Researcher: The target is the UPF0235 protein MNODULE_06625 from Nitrospirota: MESPFRPYKSGALLHLRVTPNASRDSIEGCVMGMLRLKLRAIPAEGTANAACIRYLSKLFSLPKSRLEIVRGEKFREKWIWFKEVDQSVLNQQLDKILQAAE

The starting nanobody, numbered sequentially, is: QVQLQESGGGLVQAGGSLRLSCAASGITSSDYYMAWYRQTPGKQRERIAIIYSSGNTGYVDSVKGRFTISRDDAKNTMYLQMNSLIPEDTAVYYCNLTVFGEDYPDVFWGRGTQVTVSS

Backbone model:
Amino acid sequence: MESPFRPYKSGALLHLRVTPNASRDSIEGCVMGMLRLKLRAIPAEGTANAACIRYLSKLFSLPKSRLEIVRGEKFREKWIWFKEVDQSVLNQQLDKILQAAE
Amino acid sequence: QVQLQESGGGLVQAGGSLRLSCAASGITSSDYYMAWYRQTPGKQRERIAIIYSSGNTGYVDSVKGRFTISRDDAKNTMYLQMNSLIPEDTAVYYCNLTVFGEDYPDVFWGRGTQVTVSS
């Protein structure tokens, strides 16, 4: 199964699809190497992006300053750089997060 | 400069087949993948099939067993063979290329080709 994380510089890139305007923030799984999230935030670009970064920061226990949207700021599909953290650590965290959410 | 050109769309009866092509030019990196997306009116684009540089493939469940993605490296052309088509497959199909280099991933899209499946 393809991880949604790939190595990138001193960290990893996450491929992500966001569905805004949801009833709650939730992680919906990973399909074809792309993580799917639902967020309460309205579809206004700045609001949804900020909510996305906050939610990922909480989920992976990383400061928001370690996360940067590098592609897809205006789209539901985004590439997010997780700085200074190994892909293997992120994969282990994601496995636990996905198991807890079922 | 990267260019993507889709072809092969059209009108087809339910149960029929189509083969989509995406010719790519201007790729300057060996670290990339290609994918097919589709979009119905009022919905967001969805990835339905992917082919990695390794040759490995992936599919969304709704097309598994009916659609086959492939690539001809000599022609830099990706294909989507679509069999057993149903009206729910009606959409604009987009070629996608994602290239990984020293900088951010570069994401490229074709202009799309319409597939219409009549009952």
């Amino acid at each position: 199964m393809e991880s949604p994380f790939r190595p990138y510089k001193s960290g990893a890139l996450l491929h992500l699809r966001v569905t805004p305007n949801a009833s709650r923030d939730s992680i919906e799984g990973c399909v074809m190497g792309m993580l799917r999230l639902k967020l309460r935030a309205i579809p206004a670009e700045g609001t949804a992006n900020a909510a996305c970064i906050r939610y990922l920061s909480k989920l992976f226990s990383l400061p928001k300053s370690r996360l940067e949207i590098v592609r897809g700021e205006k789209f539901r599909e985004k590439w997010i750089w997780f700085k200074e953290v190994d892909q293997s650590v992120l994969n282990q965290q994601l496995d636990k997060i996905l198991q807890a959410a079922e | 400069q990267v260019q993507l050109q889709e072809s092969g769309g059209g009108l087809v009866q339910a149960g029929g087949s189509l083969r989509l092509s995406c010719a790519a030019s201007g790729i300057t990196s060996s670290d990339y993948y290609m994918a097919w997306y589709r979009q119905t009116p009022g919905k967001q684009r969805e990835r339905i099939a992917i082919i990695y540089s390794s040759g490995n493939t992936g599919y969304v469940d709704s097309v598994k067993g009916r659609f086959t993605i492939s690539r001809d490296d000599a022609k830099n052309t990706m294909y989507l063979q679509m069999n057993s088509l149903i009206p729910e497959d009606t959409a604009v199909y987009y070629c996608n290329l994602t290239v990984f280099g020293e900088d951010y991933p570069d994401v490229f899209w074709g202009r799309g080709t319409q597939v219409t499946v009549s009952s």

Modeller: All structures and binding effects here are predicted, not measured.

Researcher: What does swapping the nanobody's aspartate 31 to proline and threonine 98 to methionine do?

Modeller: Predicted affinity falls sharply. In the parent sequence, Asp31 in CDR1 forms a salt bridge with the target's Arg6, and Thr98 in CDR3 rests against its Trp79. Proline cannot pair charges and methionine may crowd the ring, but the mutant has no reliable placement to check.

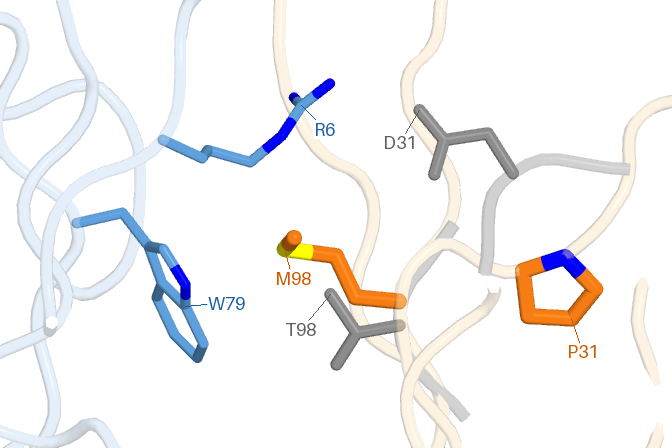
Aspartate 31 to proline and threonine 98 to methionine beside Arg6 and Trp79, with old side chains gray, new ones orange and target residues blue. Here and below, any dashes link polar atoms that lie close in one sampled model; a bond that most other predictions lack is treated as absent in the text.

Researcher: And tyrosine 33 to glycine with tyrosine 104 to asparagine?

Modeller: That comes out far behind in the prediction. Tyr33 in CDR1 lies against the target's Trp79, while Tyr104 in CDR3 touches its Val70 and hydrogen-bonds through the backbone to its Tyr8. Losing aromatic surface may be the cost, though the mutant's position is uncertain.

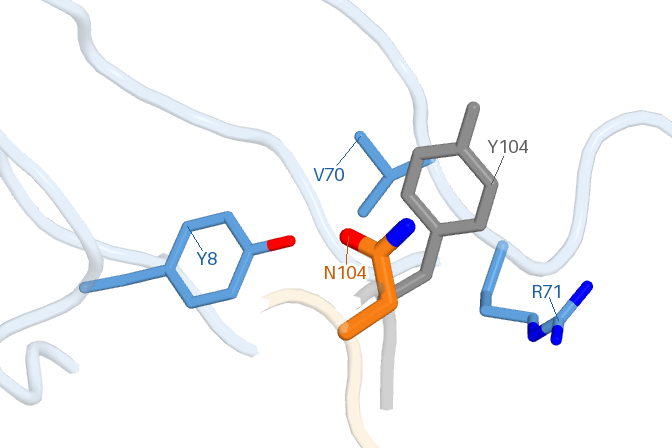
Tyrosine 104 to asparagine, overlaid on the parent's pose, near the target's Tyr8, Val70 and Arg71.

Researcher: What about aspartates 103 and 106, both to tyrosine?

Modeller: Predicted affinity falls a long way. Position 103 keeps its backbone bond to the target's Tyr8, but Tyr106 only grazes its Arg71, where aspartate made a salt bridge. The nanobody's Thr98 also leaves the target's Trp79.

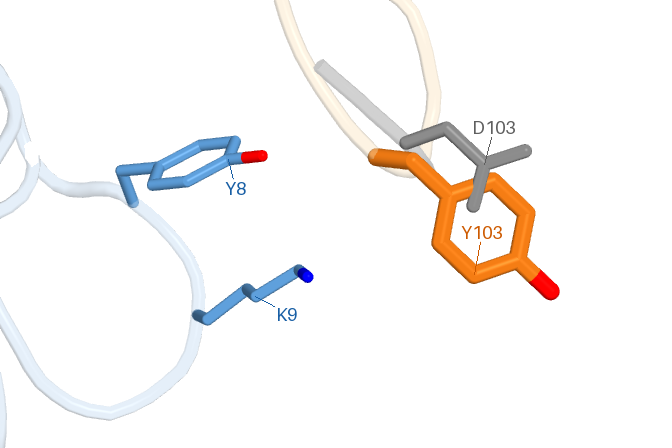
Aspartate 103 to tyrosine beside the target's Tyr8 and Lys9.

Researcher: Glutamate 102 to glutamine with proline 105 to aspartate?

Modeller: The prediction puts it far behind, with no trustworthy pose. Glu102 hardly reaches the target's Tyr8 and Lys9, whereas Pro105 sits against its Leu13 and Trp79, with a backbone bond to its Arg71. I suspect that greasy patch disfavors a charge, though the swaps are untested separately.

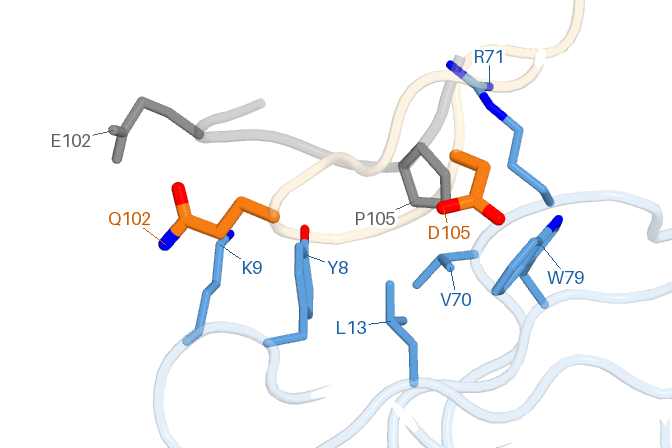
Glutamate 102 to glutamine and proline 105 to aspartate, overlaid on the parent's pose, near the target's Tyr8, Lys9, Leu13, Arg71 and Trp79.

Researcher: Tyrosine 104 to phenylalanine with aspartate 106 to lysine?

Modeller: Predicted affinity holds about level, so the parent sequence stays. Phe104 keeps the backbone bond and nestles among the target's Tyr8, Val70 and Trp81, and the nanobody's Glu102 gains a backbone bond to that tyrosine. These gains may offset losing the salt bridge to the target's Arg71 and Thr98's contact with its Trp79. Losing that bridge alone therefore seems insufficient to explain the double-tyrosine result.

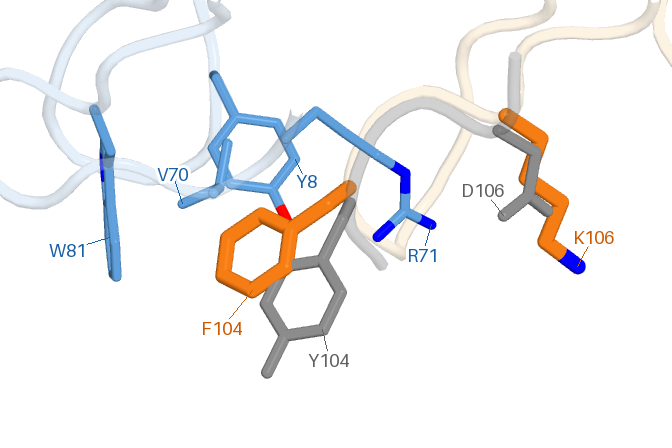
Tyrosine 104 to phenylalanine and aspartate 106 to lysine near the target's Tyr8, Val70, Arg71 and Trp81.

Researcher: Asparagine 56 to arginine with glutamate 102 to glycine?

Modeller: This mutant comes out ahead in the prediction and becomes the parent sequence. Asn56 in CDR2 has no lasting contact, but the longer, positive arginine forms a salt bridge with the target's Glu2. Gly102 gives up only a faint touch. The bridge plausibly helps, though glycine may also relax the loop.

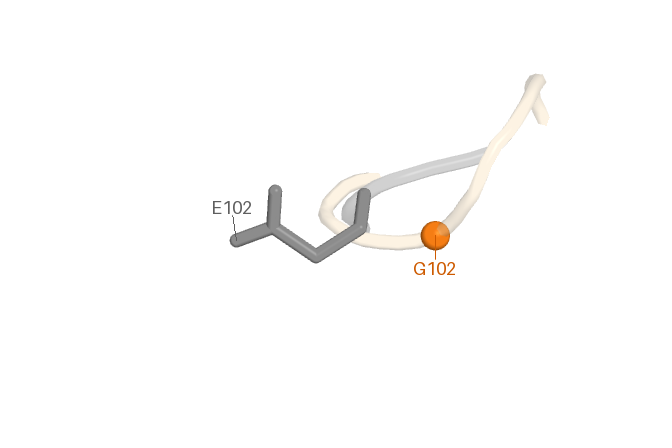
Glutamate 102 to glycine, with no target residue close enough to draw.

Researcher: Aspartate 103 to glycine with proline 105 to leucine?

Modeller: Predicted affinity rises, and both swaps carry forward. Leu105 lies against the target's Leu13, Trp79 and Arg71, so a larger hydrophobic side chain seems to suit this patch. Position 103 loses its backbone bonds to the target's Tyr8 and Lys9, but Gly102 now pairs backbones with that lysine. The framework's Gln44 also gains a hydrogen bond to the target's Arg76 backbone.

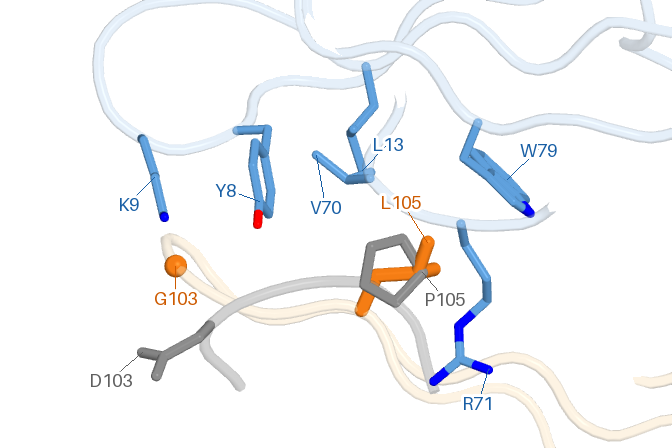
Aspartate 103 to glycine and proline 105 to leucine near the target's Tyr8, Lys9, Leu13, Arg71 and Trp79.

Researcher: Phenylalanine 100 to arginine with tyrosine 104 to phenylalanine?

Modeller: It lands far behind in the prediction, without a dependable pose. Phe100 in CDR3 leans on the target's Arg6 and Trp79, and its replacement would put like charges together. Tyr104 now only brushes the target's Tyr8, and phenylalanine there appeared in an earlier neutral mutant, so Arg100 is the likelier cause.

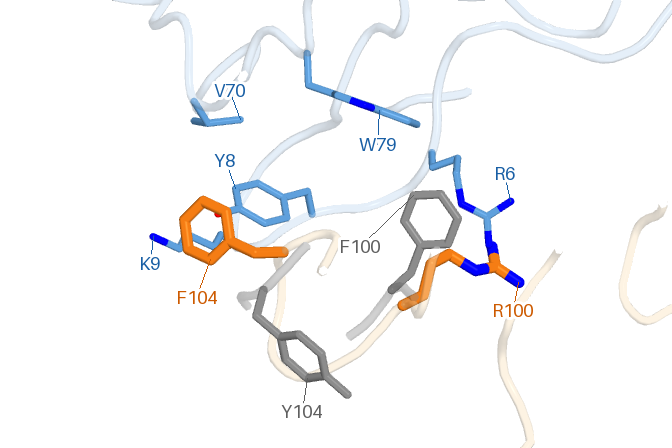
Phenylalanine 100 to arginine and tyrosine 104 to phenylalanine, overlaid on the parent's pose, near the target's Arg6, Tyr8 and Trp79.

Researcher: Threonine 98 to valine with tyrosine 104 to tryptophan?

Modeller: Predicted affinity falls steeply. Val98 still meets the target's Trp79, and Trp104 still only skims its Tyr8. The losses are elsewhere: Gly102's backbone bond to the target's Lys9 and Leu105's contact with its Arg71. Either swap may disturb the shape of CDR3.

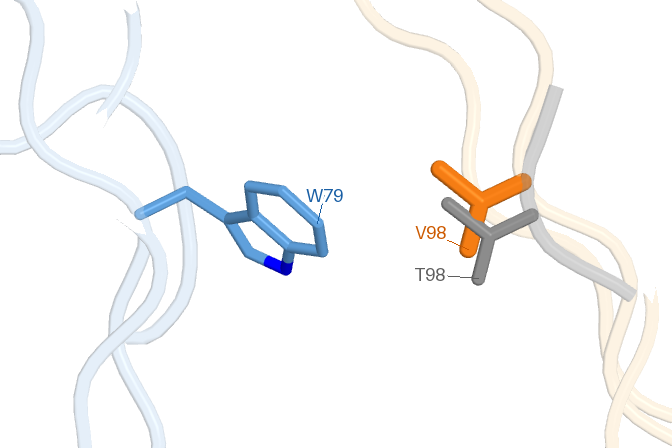
Threonine 98 to valine beside the target's Trp79.

Researcher: Phenylalanine 100 to tyrosine with glycine 102 to proline?

Modeller: The mutant comes out far behind in the prediction and cannot be placed reliably. Proline restricts the backbone and lacks an amide hydrogen, which could break Gly102's pairing with the target's Lys9. Tyrosine's extra hydroxyl might also fit poorly by the target's Arg6 and Trp79.

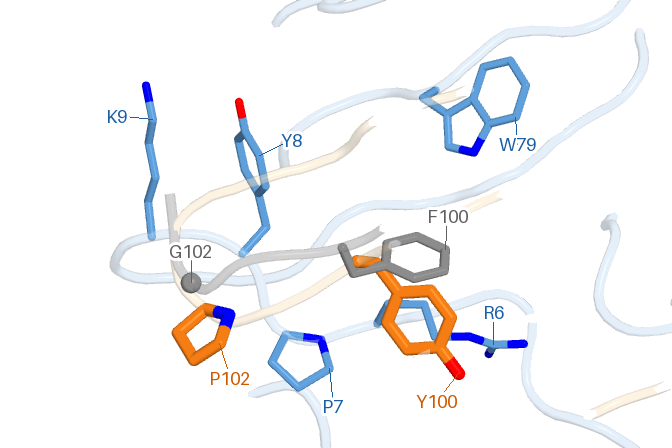
Phenylalanine 100 to tyrosine and glycine 102 to proline near the target's Arg6, Tyr8, Lys9 and Trp79.

Researcher: Glycine 103 to isoleucine with valine 107 to isoleucine?

Modeller: There is a large fall in predicted affinity. Ile107 in CDR3 keeps valine's contact with the target's Arg71 and adds its Trp79. Ile103, like glycine, scarcely meets the target's Tyr8 and Lys9, and Gly102 loses its backbone bond. A branched side chain at 103 may strain the turn.

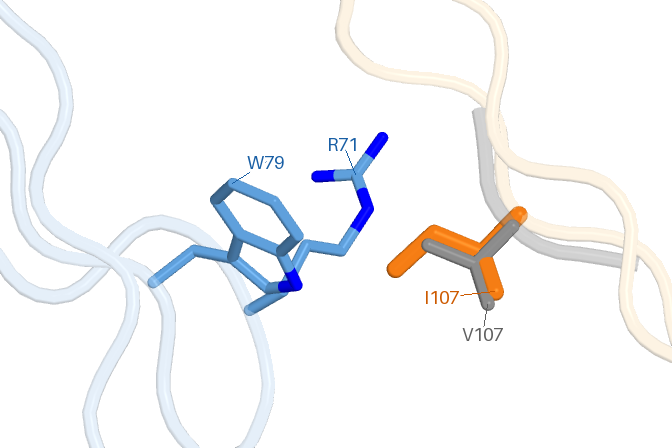
Valine 107 to isoleucine beside the target's Arg71 and Trp79.

Researcher: Arginine 56 to tyrosine with tyrosine 59 to histidine?

Modeller: Behind in the prediction, though less dramatically. Uncharged Tyr56 loses the salt bridge to the target's Glu2, while either residue at 59 in CDR2 only brushes its Met32. The lost charge pair is the likelier explanation.

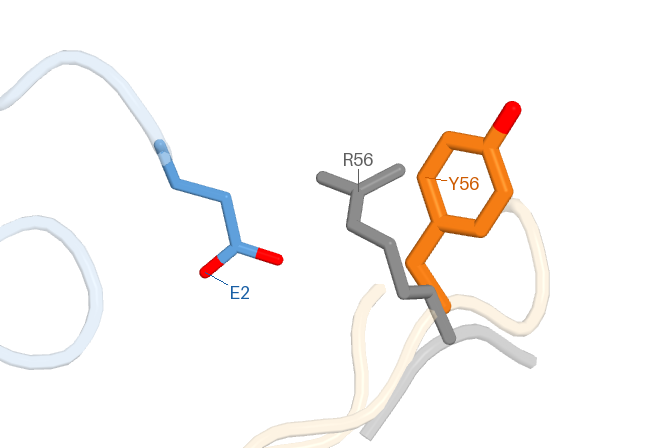
Arginine 56 to tyrosine beside the target's Glu2.

Researcher: Phenylalanine 100 to serine with tyrosine 104 to lysine?

Modeller: Predicted affinity falls heavily, and the pose is unresolved. Serine is probably too small to replace the ring against the target's Arg6 and Trp79. Lysine trades a light touch on its Tyr8 for positive charge on an already basic face.

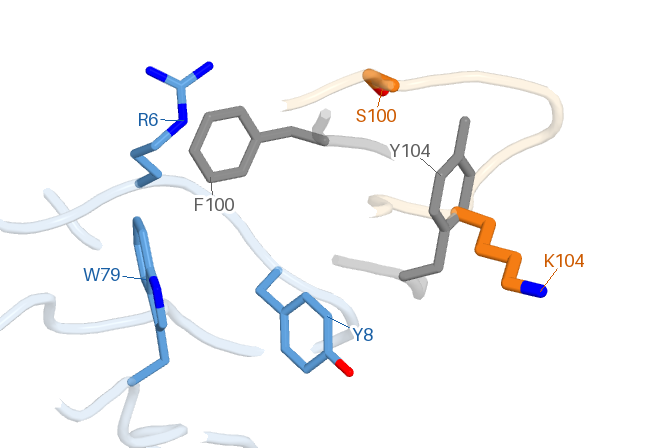
Phenylalanine 100 to serine and tyrosine 104 to lysine, overlaid on the parent's pose, near the target's Arg6, Tyr8 and Trp79.

Researcher: Tyrosine 59 to threonine with valine 107 to isoleucine?

Modeller: The prediction puts this ahead, making it the parent sequence. The contacts don't explain why: position 59 still just grazes the target's Met32, and 107 still rests on its Arg71. The result does suggest that Ile103 was the liability in the double-isoleucine mutant.

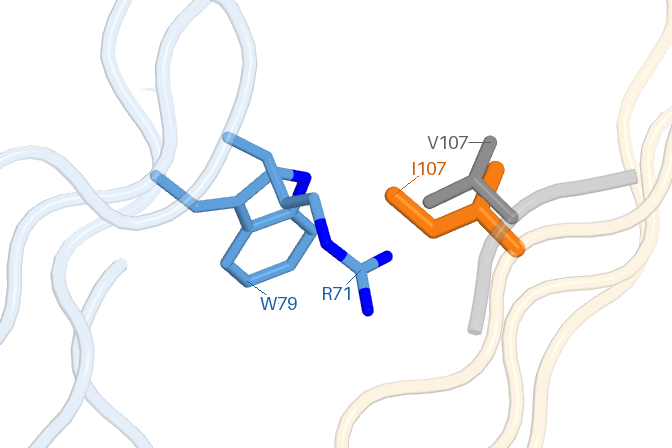
Valine 107 to isoleucine near the target's Arg71 and Trp79.

Researcher: Tyrosine 52 to histidine with glycine 103 to aspartate?

Modeller: Predicted affinity rises, and both are kept. Tyr52 in CDR2 lies against the target's Glu2 and hydrogen-bonds to its Met32 backbone; histidine instead hydrogen-bonds to the glutamate. The restored Asp103 settles against the target's Lys9, where negative charge plausibly suits, and the nanobody's Gln44 leans on the target's Arg76. Either swap could supply the gain.

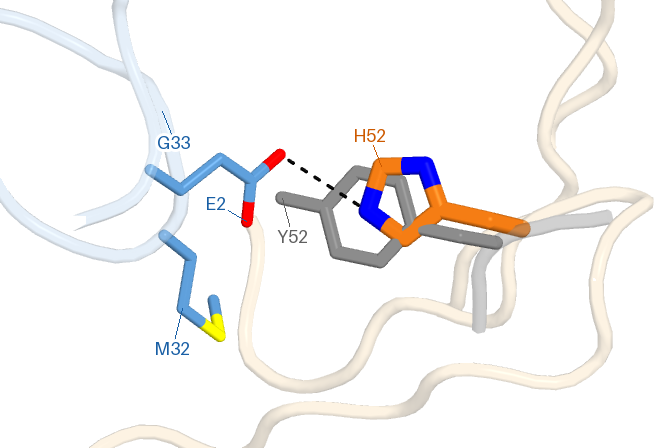
Tyrosine 52 to histidine near the target's Glu2, Met32 and Gly33.

Researcher: Threonine 98 to serine with glycine 101 to aspartate?

Modeller: It comes out far behind in the prediction. Thr98's light touch on the target's Trp79 disappears, as does Gly101's on its Pro7 and Tyr8. The pose shifts, and His52 loses its bond to the target's Glu2. These residues may matter mainly for shaping CDR3.

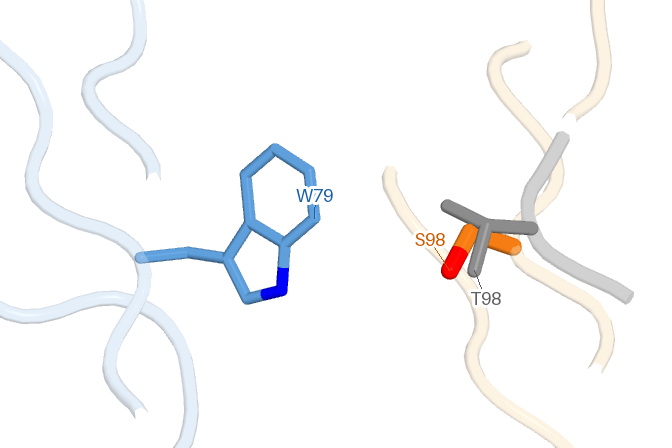
Threonine 98 to serine beside the target's Trp79.

Researcher: Which design is best overall?

Modeller: The one carrying His52, Arg56, Thr59, Gly102, Leu105 and Ile107. It has a confidently modelled interface and is far ahead of the start in the prediction: QVQLQESGGGLVQAGGSLRLSCAASGITSSDYYMAWYRQTPGKQRERIAIIHSSGRTGTVDSVKGRFTISRDDAKNTMYLQMNSLIPEDTAVYYCNLTVFGGDYLDIFWGRGTQVTVSS

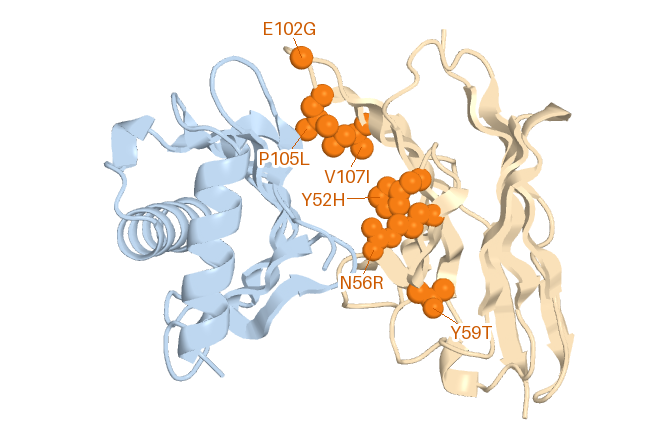
The final complex, with the target pale blue, the nanobody pale orange and changed side chains as orange spheres.

Researcher: What does this target want from a binder?

Modeller: The predictions favor aromatic and hydrophobic side chains around the target's Trp79, Leu13 and Arg71, supplied by Tyr33, Phe100, Leu105 and Ile107. They favor Asp31 opposite its Arg6, and a flexible Gly102 with Asp103 beside its Lys9. Near its Glu2 they favor His52 as a hydrogen-bond partner and a positive Arg56, although that salt bridge is not among the final design's main contacts.

The framework contributes too: Tyr37, Gln44, Arg45 and Arg47 hydrogen-bond to the target's Glu77, Arg76, Arg17 and Met32, respectively.

The predictions disfavor replacing Thr98 or Phe100, putting charge at 105, and stiffening or crowding the turn from 101 to 103. Because the swaps come in pairs, each single-position preference remains an inference.